User: How does this starting nanobody sit on its target, a CoA ester lyase from Pseudomonadota?

Target: MFPKALASGADMVCVELEDGIAPKDKDIARSKTLELFEQPQASDGVERIVRINCLREAFGLADVQAVLATDTPPPALMLPKVRTPGEIVWLDNLLSERGHGTRLHVIIETNAALEAAHDIARASMRIDALFFGGIDMAAELRCRNKWDSLLYARSRVVHAAASADIDAIDVPYLDLDNLKGMEEEAKRALELGFSGKGSIHPKQIPILNNIFTPDDLQIARAKRIIKAFEEADTGLVVIDGKLIEKPVLREMYRIIAIDERLCRGSA

Starting nanobody: QVQLVESGGGLVQVGGSLRLSCVVSGSVSNDYIIGWYRQAPGKRREMVADINSDDKTLYAGSVKGRFTISRDNAKKTSYLQMNNVKPEDTGVYYCRLRYEGFYWGQGTQVTVSS

Here is the predicted structure of the unmutated complex.
């Protein structure tokens, strides 16, 4: 069972049918995966997601057909290698016709999807997040998989997700022996506007959760700034010797909202 | 400062009806998406219904035809009309707002009894 780390108040576990499964095994993996959802699920607050194969491929079509056929669909699907909003609309219509409440998570990892990211993010009410697929995106751009080389693509994903009021989730860090490097990349992703980062091993999760969860000092500072503006007659305040303008309140309210969500979820 | 407050929960008999309300407070424009999730004892939280600013709706198959989601933009309120309720509808019902991120309400208990 695979990676989870989200600042949205729920952990996610993704069951893999795509790149992590050899073609000869995909049919049986599909069947076994859907059988999991026929059984009672533990109440642990963890969102269970199935990453299906590309919608434009025969394995992806078979995955969708199987999801439509079951009375107990996965709560969410992760869509790899999306290229167009039309693919999302198509799947949305099929799920709606069947009466499934399945949510969607879309990976932006193709040149076409990067160009259409804003429209993809808005293509369905089912979309709760955009994921950045750094490995495939680097291959599409013909660049090295480095922060600077992928900054433009990351920024496009963050912009599209923010414009649609959904989460943006960064690509997992693949070097299991370099937790410090992962921490650095995760901090850069947070600063850029990502709300979470994927994980490929349980030891990464506590570190990622710590980074994407506001700490007590950040929460206390947010409360101070909010109170200062409630008491001020102007659009400007001075806190700790720094001039702070009223638009900063939007960030402070988000920090408080994250804290409140995590407190409710842990109860 | 965005807050969601659910109300209208309570005890209802099998086959009966109940209407839940979710009021959105704070500085929020009408282009939000709002919906309902529920959590039965010992089970995971599940989506029940969503509605967007154009009144397009999405329902879980288990409630389609029995539950209706609606919204009143002037009051910034979402309603979930629950008809022909079943014992499996028992649980805590949460509203979720999608507007510059996700916000959750505190939940309101619905108990279906015979």
């Amino acid at each position: 069972m695979f990676p989870k780390a989200l600042a949205s108040g729920a952990d996610m576990v993704c069951v893999e049918l795509e790149d992590g499964i050899a073609p000869k095994d995909k049919d049986i993996a599909r069947s076994k995966t859907l059988e999991l959802f026929e059984q009672p699920q533990a109440s642990d607050g963890v969102e269970r997601i199935v990453r299906i194969n590309c919608l434009r491929e025969a394995f992806g079509l078979a995955d969708v057909q199987a999801v439509l056929a079951t009375d107990t669909p996965p709560p969410a699907l992760m869509l790899p290698k999306v290229r167009t909003p039309g693919e999302i609309v198509w799947l949305d219509n099929l799920l709606s016709e069947r009466g499934h409440g399945t949510r969607l998570h879309v990976i932006i990892e193709t040149n076409a999807a990067l160009e259409a990211a804003h429209d993809i993010a808005r293509a369905s009410m089912r979309i709760d997040a955009l994921f950045f697929g750094g490995i495939d995106m680097a291959a599409e751009l013909r660049c090295r998989n480095k922060w600077d080389s992928l900054l433009y693509a990351r920024s496009r994903v963050v912009h599209a997700a923010a414009s649609a009021d959904i989460d943006a989730i960064d690509v997992p860090y693949l070097d299991l022996d370099n937790l410090k490097g992962m921490e650095e990349e995760a901090k850069r992703a947070l600063e850029l506007g990502f709300s979470g980062k994927g994980s490929i091993h349980p030891k990464q999760i506590p570190i990622l959760n710590n980074i994407f969860t506001p700490d007590d000092l950040q929460i206390a500072r947010a409360k101070r700034i909010i109170k200062a503006f409630e008491e001020a007659d102007t659009g400007l305040v001075v806190i700790d010797g720094k001039l702070i303008e009223k638009p900063v309140l939007r960030e402070m309210y988000r920090i408080i909202a994250i804290d409140e969500r995590l407190c409710r979820g842990s109860a | 400062q965005v807050q969601l407050v659910e109300s209208g929960g309570g005890l209802v008999q099998v086959g009966g009806s109940l209407r839940l309300s979710c009021v959105v407070s704070g500085s929020v424009s009408n282009d939000y998406i709002i919906g309902w999730y529920r959590q039965a004892p010992g089970k995971r939280r599940e989506m029940v219904a969503d509605i967007n600013s154009d009144d397009k709706t999405l329902y879980a198959g288990s409630v389609k035809g029995r539950f209706t989601i609606s919204r009143d933009n002037a009051k910034k309120t979402s309603y979930l009309q629950m008809n022909n309720v079943k014992p499996e509808d028992t649980g805590v019902y949460y509203c979720r707002l999608r507007y510059e991120g996700f916000y959750w309400g505190q939940g309101t208990q619905v108990t279906v009894s015979s």

Model: Structures and binding effects alike come from a computer model, with nothing measured. Numbering is sequential along each chain, not by an antibody scheme.

CDR3 lies against target I127, D128 and D165 to D167, with salt bridges from binder R96 to target D128 and from binder E100 to target R250. In CDR2, D50 pairs with target R103, while N52 and L58 rest against target M125 and R126, respectively. I33 in CDR1 also meets target M125, and framework residues widen the interface.

User: What happens with N52→M and R98→M in the binder?

Model: N52 rests on target M125, while R98 in CDR3 hydrogen-bonds to the backbone of target I127 and lies against D165 and I166. Predicted binding is sharply reduced, and no reliable pose emerges. Methionine cannot donate arginine's hydrogen bond, which may matter, but either substitution could be responsible.

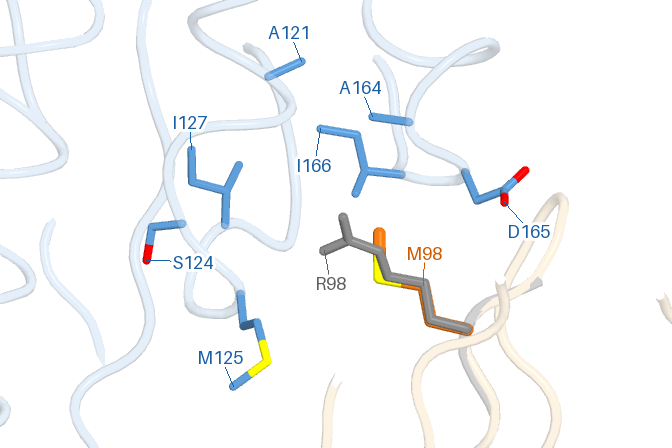
R98→M is overlaid on the earlier pose, with the old side chain gray, the new one orange, and target residues including I127, D165 and I166 blue. Dashes in these pictures mark polar contacts in a single prediction; the text goes by what most predictions agree on, which may be fewer bonds.

User: What about D50→V?

Model: D50 forms the salt bridge to target R103. This substitution is strongly disfavored by the calculation, which cannot place the binder with confidence. Valine probably leaves that arginine without a charge partner.

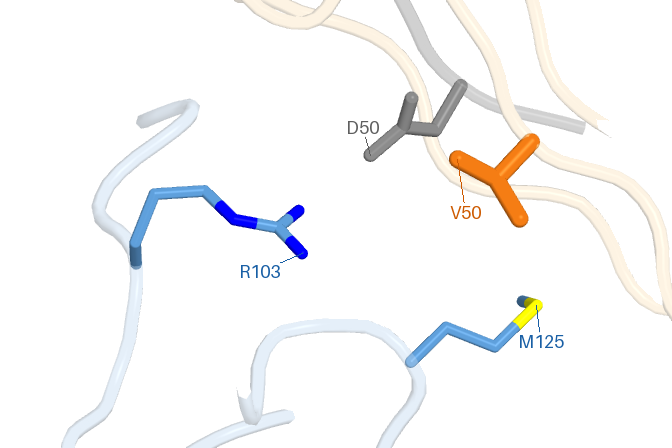
D50→V is shown beside target R103 and M125.

User: How do K56→S and Y99→W fare?

Model: K56 in CDR2 only grazes target M125, as Y99 in CDR3 does target D165. Computed binding goes down. The replacements make the same marginal contacts, so the contacts do not explain the drop.

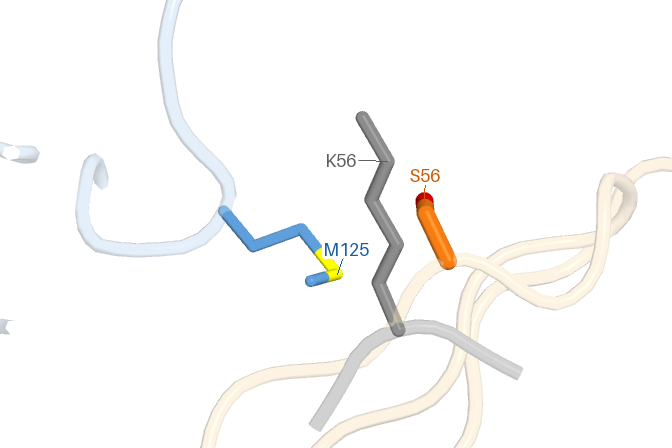
K56→S is shown near target M125.

User: What does E100→M do?

Model: E100 pairs with target R250 and hydrogen-bonds through its backbone to target D165. The substitution is expected to reduce affinity. The pose shifts, with M100 lying against target R254 and I258 and making a backbone hydrogen bond to R261. The binder's N-terminus gains bonds to target E260, but binder R98 loses target I127 and D165. Removing the charge may release an anchor that the new contacts cannot replace.

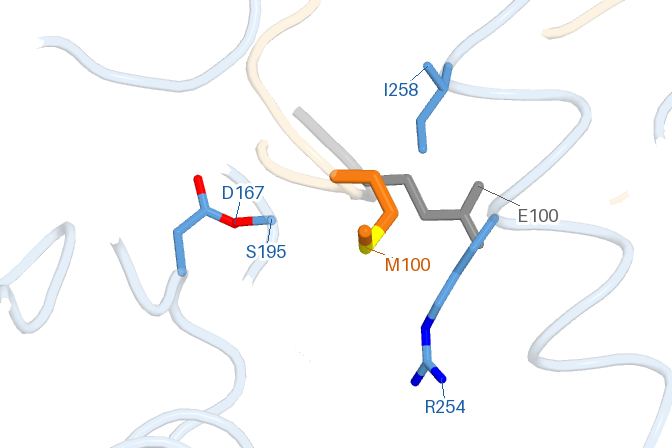
E100→M is shown near target R254 and I258, with the old binder overlaid on the new pose.

User: And L58→M with R98→M?

Model: L58 leans on target R126, and binder R98 engages target I127, D165 and I166. Computed binding falls steeply, leaving no dependable pose. Both rounds containing R98→M end this way, which casts suspicion on it, though neither isolates it.

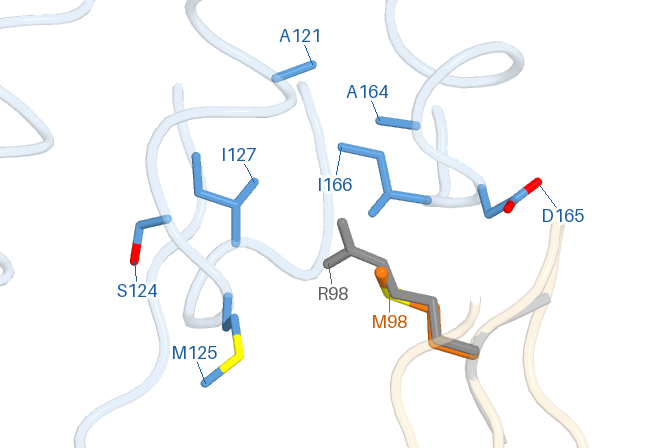
R98→M is overlaid on the earlier pose beside target I127, D165 and I166.

User: What comes of L58→W and Y59→L?

Model: L58 contacts target R126, while its CDR2 neighbor Y59 skims the target's G99 to G101 loop. The calculation strongly disfavors the pair and finds no convincing placement. Tryptophan may be too bulky here, but its effect cannot be separated from that of Y59→L.

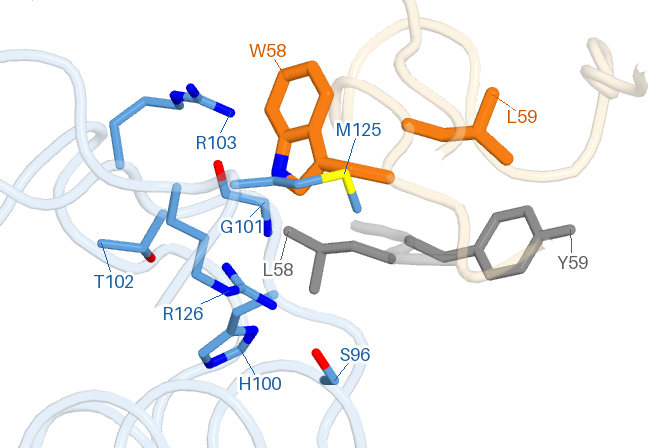
L58→W and Y59→L are shown near target H100, G101, M125 and R126.

User: How about D50→Q?

Model: This again replaces the partner of target R103. Predicted binding is greatly reduced, with no trustworthy pose. Glutamine is polar but neutral and longer, so together with valine it suggests a need for aspartate's charge, and perhaps its short reach.

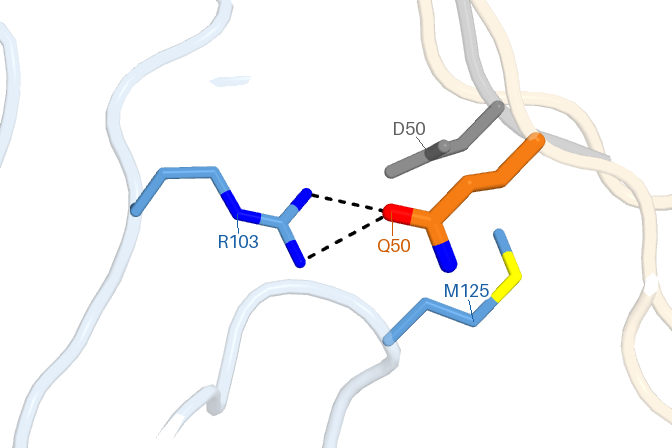
D50→Q is shown beside target R103 and M125.

User: What do Y59→N and Y99→K give?

Model: Both tyrosines make only glancing contact, Y59 with target G99 to G101 and Y99 with target D165. The pair is disfavored by the calculation. N59 just reaches target G101 and K99 grazes target D165, while binder R98 and F102 both lose contact with target I166. That looser CDR3 packing may account for the decline.

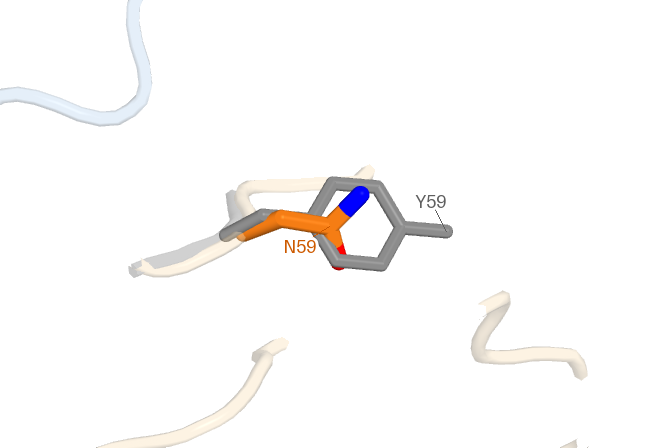
Y59→N is shown with the old binder overlaid on the new pose and no target residue close enough to draw.

User: What about D50→W with Y103→F?

Model: D50 bridges to target R103, and Y103 in CDR3 rests on target A257 in a helix. A large reduction in affinity is expected, and the pose is uncertain. Losing aspartate could be enough, given the other substitutions there, so this says little about Y103→F.

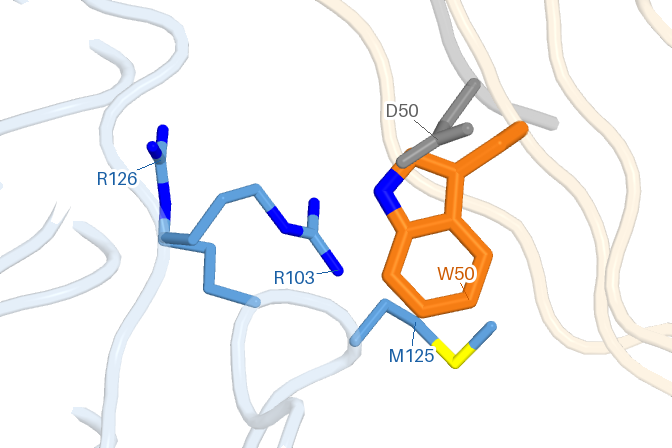
D50→W is shown with target R103, M125 and R126.

User: How do R96→N and E100→Q turn out?

Model: Binder R96 pairs with target D128 but sits near the like-charged target R103; E100 engages target R250 and D165. Computed binding goes down sharply, without a credible pose. Neutral amides cannot keep either salt bridge, which probably outweighs any relief from repulsion.

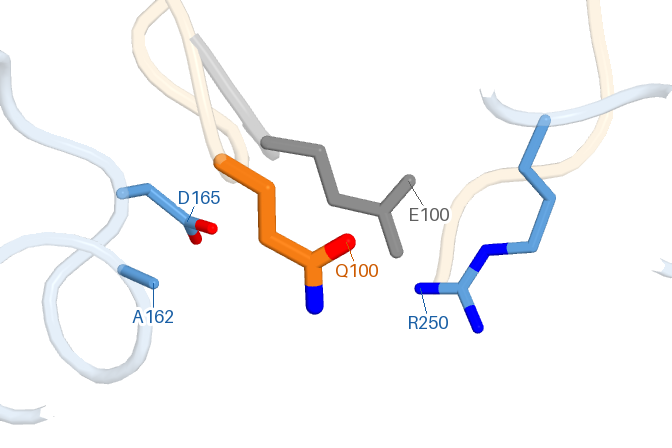
E100→Q is overlaid on the earlier pose near target A162, D165 and R250.

User: And Y59→S with R98→K?

Model: Y59 skims target G99 to G101, while binder R98 bonds to target I127 and touches D165 and I166. Predicted binding is reduced, so the starting design is still the current lead. In a shifted pose, S59 grazes target G101, K98 keeps only target D165, and binder F102 loses target I166. Positive charge alone may not replace arginine's broad hydrogen-bonding group, although Y59→S could contribute.

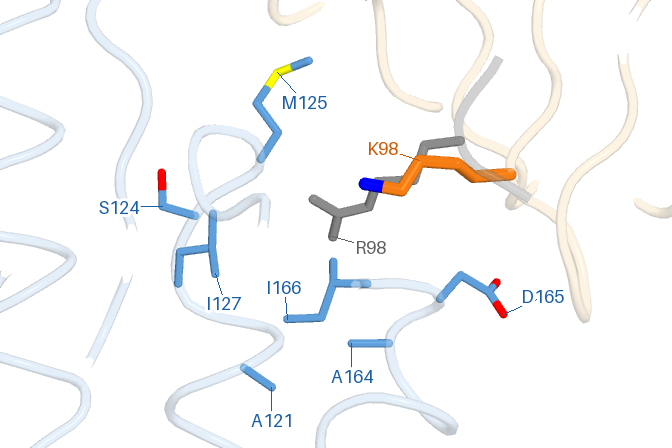
R98→K is shown near target M125, I127, D165 and I166.

User: What does Y99→R do?

Model: Y99 only brushes target D165. Predicted binding is improved, and this becomes the current lead. R99 lies against target R122, hydrogen-bonds to the backbone of target S124, and uses its own backbone to bond to target D165. These gains seem to outweigh the nearby positive charge of R122 and some lost contacts, including binder E100's bond to target D165. Neither tryptophan nor lysine made these interactions, suggesting that arginine's reach and hydrogen bonding both matter.

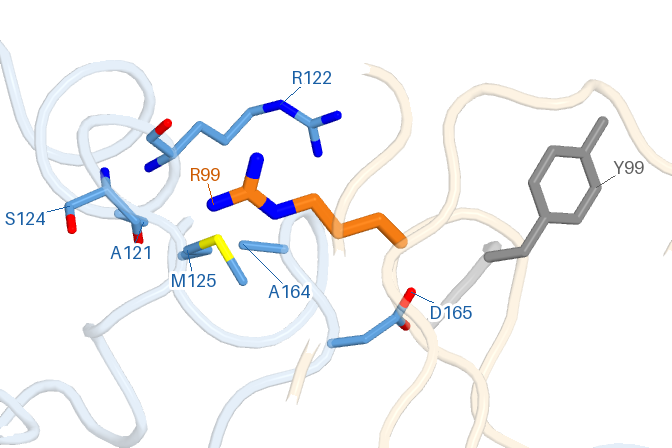
Y99→R is shown near target R122, S124 and D165, with the old binder overlaid on the new pose.

User: What happens when L58→V and Y59→I are added?

Model: In the current lead, L58 contacts target M125 and R126, and Y59 grazes target G101. The calculation favors the pair, which is carried forward with R99. V58 keeps both contacts and adds target G101, while I59 stays peripheral. Binder R45 and R96 gain hydrogen bonds to the backbones of target R261 and D165, respectively, though binder N52 loses target M125 and K56 loses a bond to target S96. Smaller side chains may let the binder settle more snugly, but neither substitution can take the credit alone.

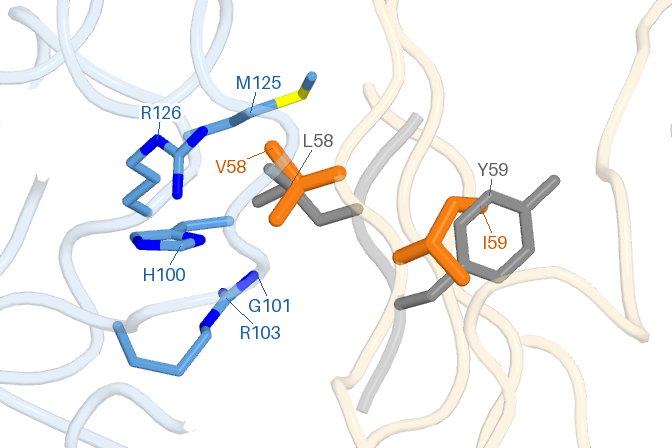
L58→V and Y59→I are shown near target G101, R103, M125 and R126.

User: How does I51→Y fare?

Model: I51 in CDR2 makes scant contact with target M125. Computed binding drops far below that of the current lead, and no reliable pose remains. So faint a contact does not explain this. The position usually faces a nanobody's core, where tyrosine might distort CDR2.

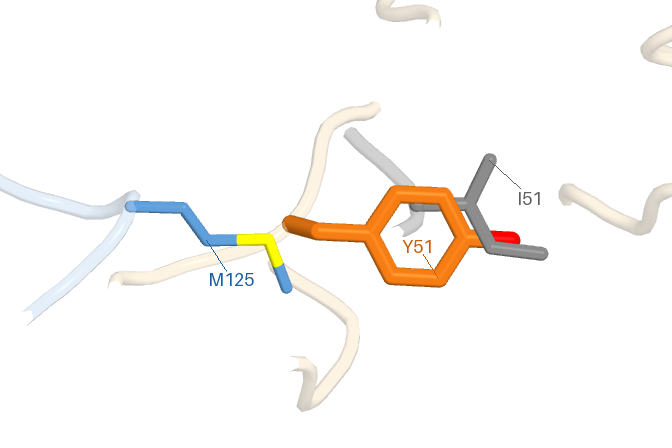
I51→Y is overlaid on the earlier pose near target M125.

User: What about D54→E?

Model: D54 in CDR2 has no consistent contact with the target. Predicted binding is essentially unchanged, and the current lead keeps aspartate. E54 also finds no steady partner, and a few contacts shift elsewhere. A longer acid presumably matters little away from the interface.

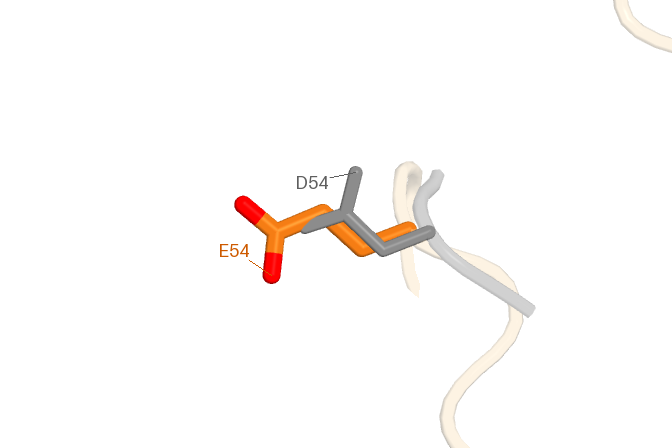
D54→E is shown with no target residue close enough to draw.

User: And R98→G?

Model: Binder R98 now hydrogen-bonds to the backbone of target M125 and lies against target D165, near the positive target R103. The substitution is expected to reduce affinity and is not kept. G98 hardly reaches target D165. Losing the side chain's bond and packing, and perhaps loosening the loop, probably costs more than removing the repulsion saves.

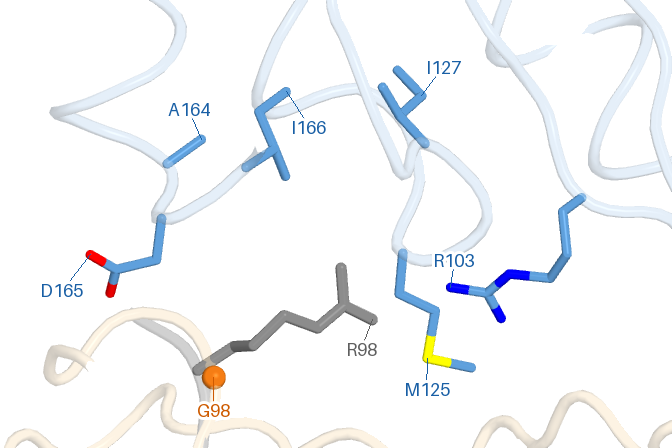
R98→G is shown near target R103, M125 and D165.

User: Which design comes out best overall?

Model: The one carrying L58→V, Y59→I and Y99→R. Its predicted binding is greatly improved over the start, and its modelled interface is moderately confident.

Its sequence is: QVQLVESGGGLVQVGGSLRLSCVVSGSVSNDYIIGWYRQAPGKRREMVADINSDDKTVIAGSVKGRFTISRDNAKKTSYLQMNNVKPEDTGVYYCRLRREGFYWGQGTQVTVSS

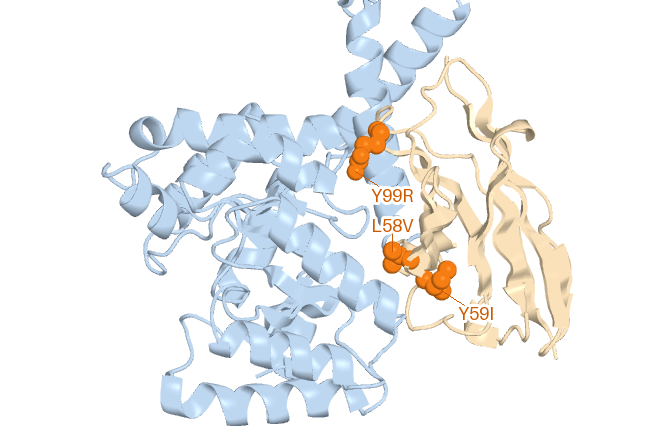
The whole final complex is shown with the target pale blue, the binder pale orange, and side chains that differ from the start as orange spheres.

User: What does this target want from a binder?

Model: The predictions favor aspartate at binder position 50, facing target R103, and arginines at 98 and 99, whose long, hydrogen-bonding side chains suit the patch around target R122, M125 and D165. They also favor valine at 58 and isoleucine at 59 as a pair, with the valine against target G101, M125 and R126. Glutamate is preferred to methionine at 100, while the case for binder R96 rests on its contacts and a paired substitution. The framework adds modelled contacts, including binder R44 with target D11 and binder R45 with target R261.

The predictions argue against neutral residues at binder position 50, replacing arginine at 98, tyrosine at 51 and, less certainly, a bulky ring at 58. A nearby like charge need not rule out an arginine that also packs and hydrogen-bonds to the target's backbone.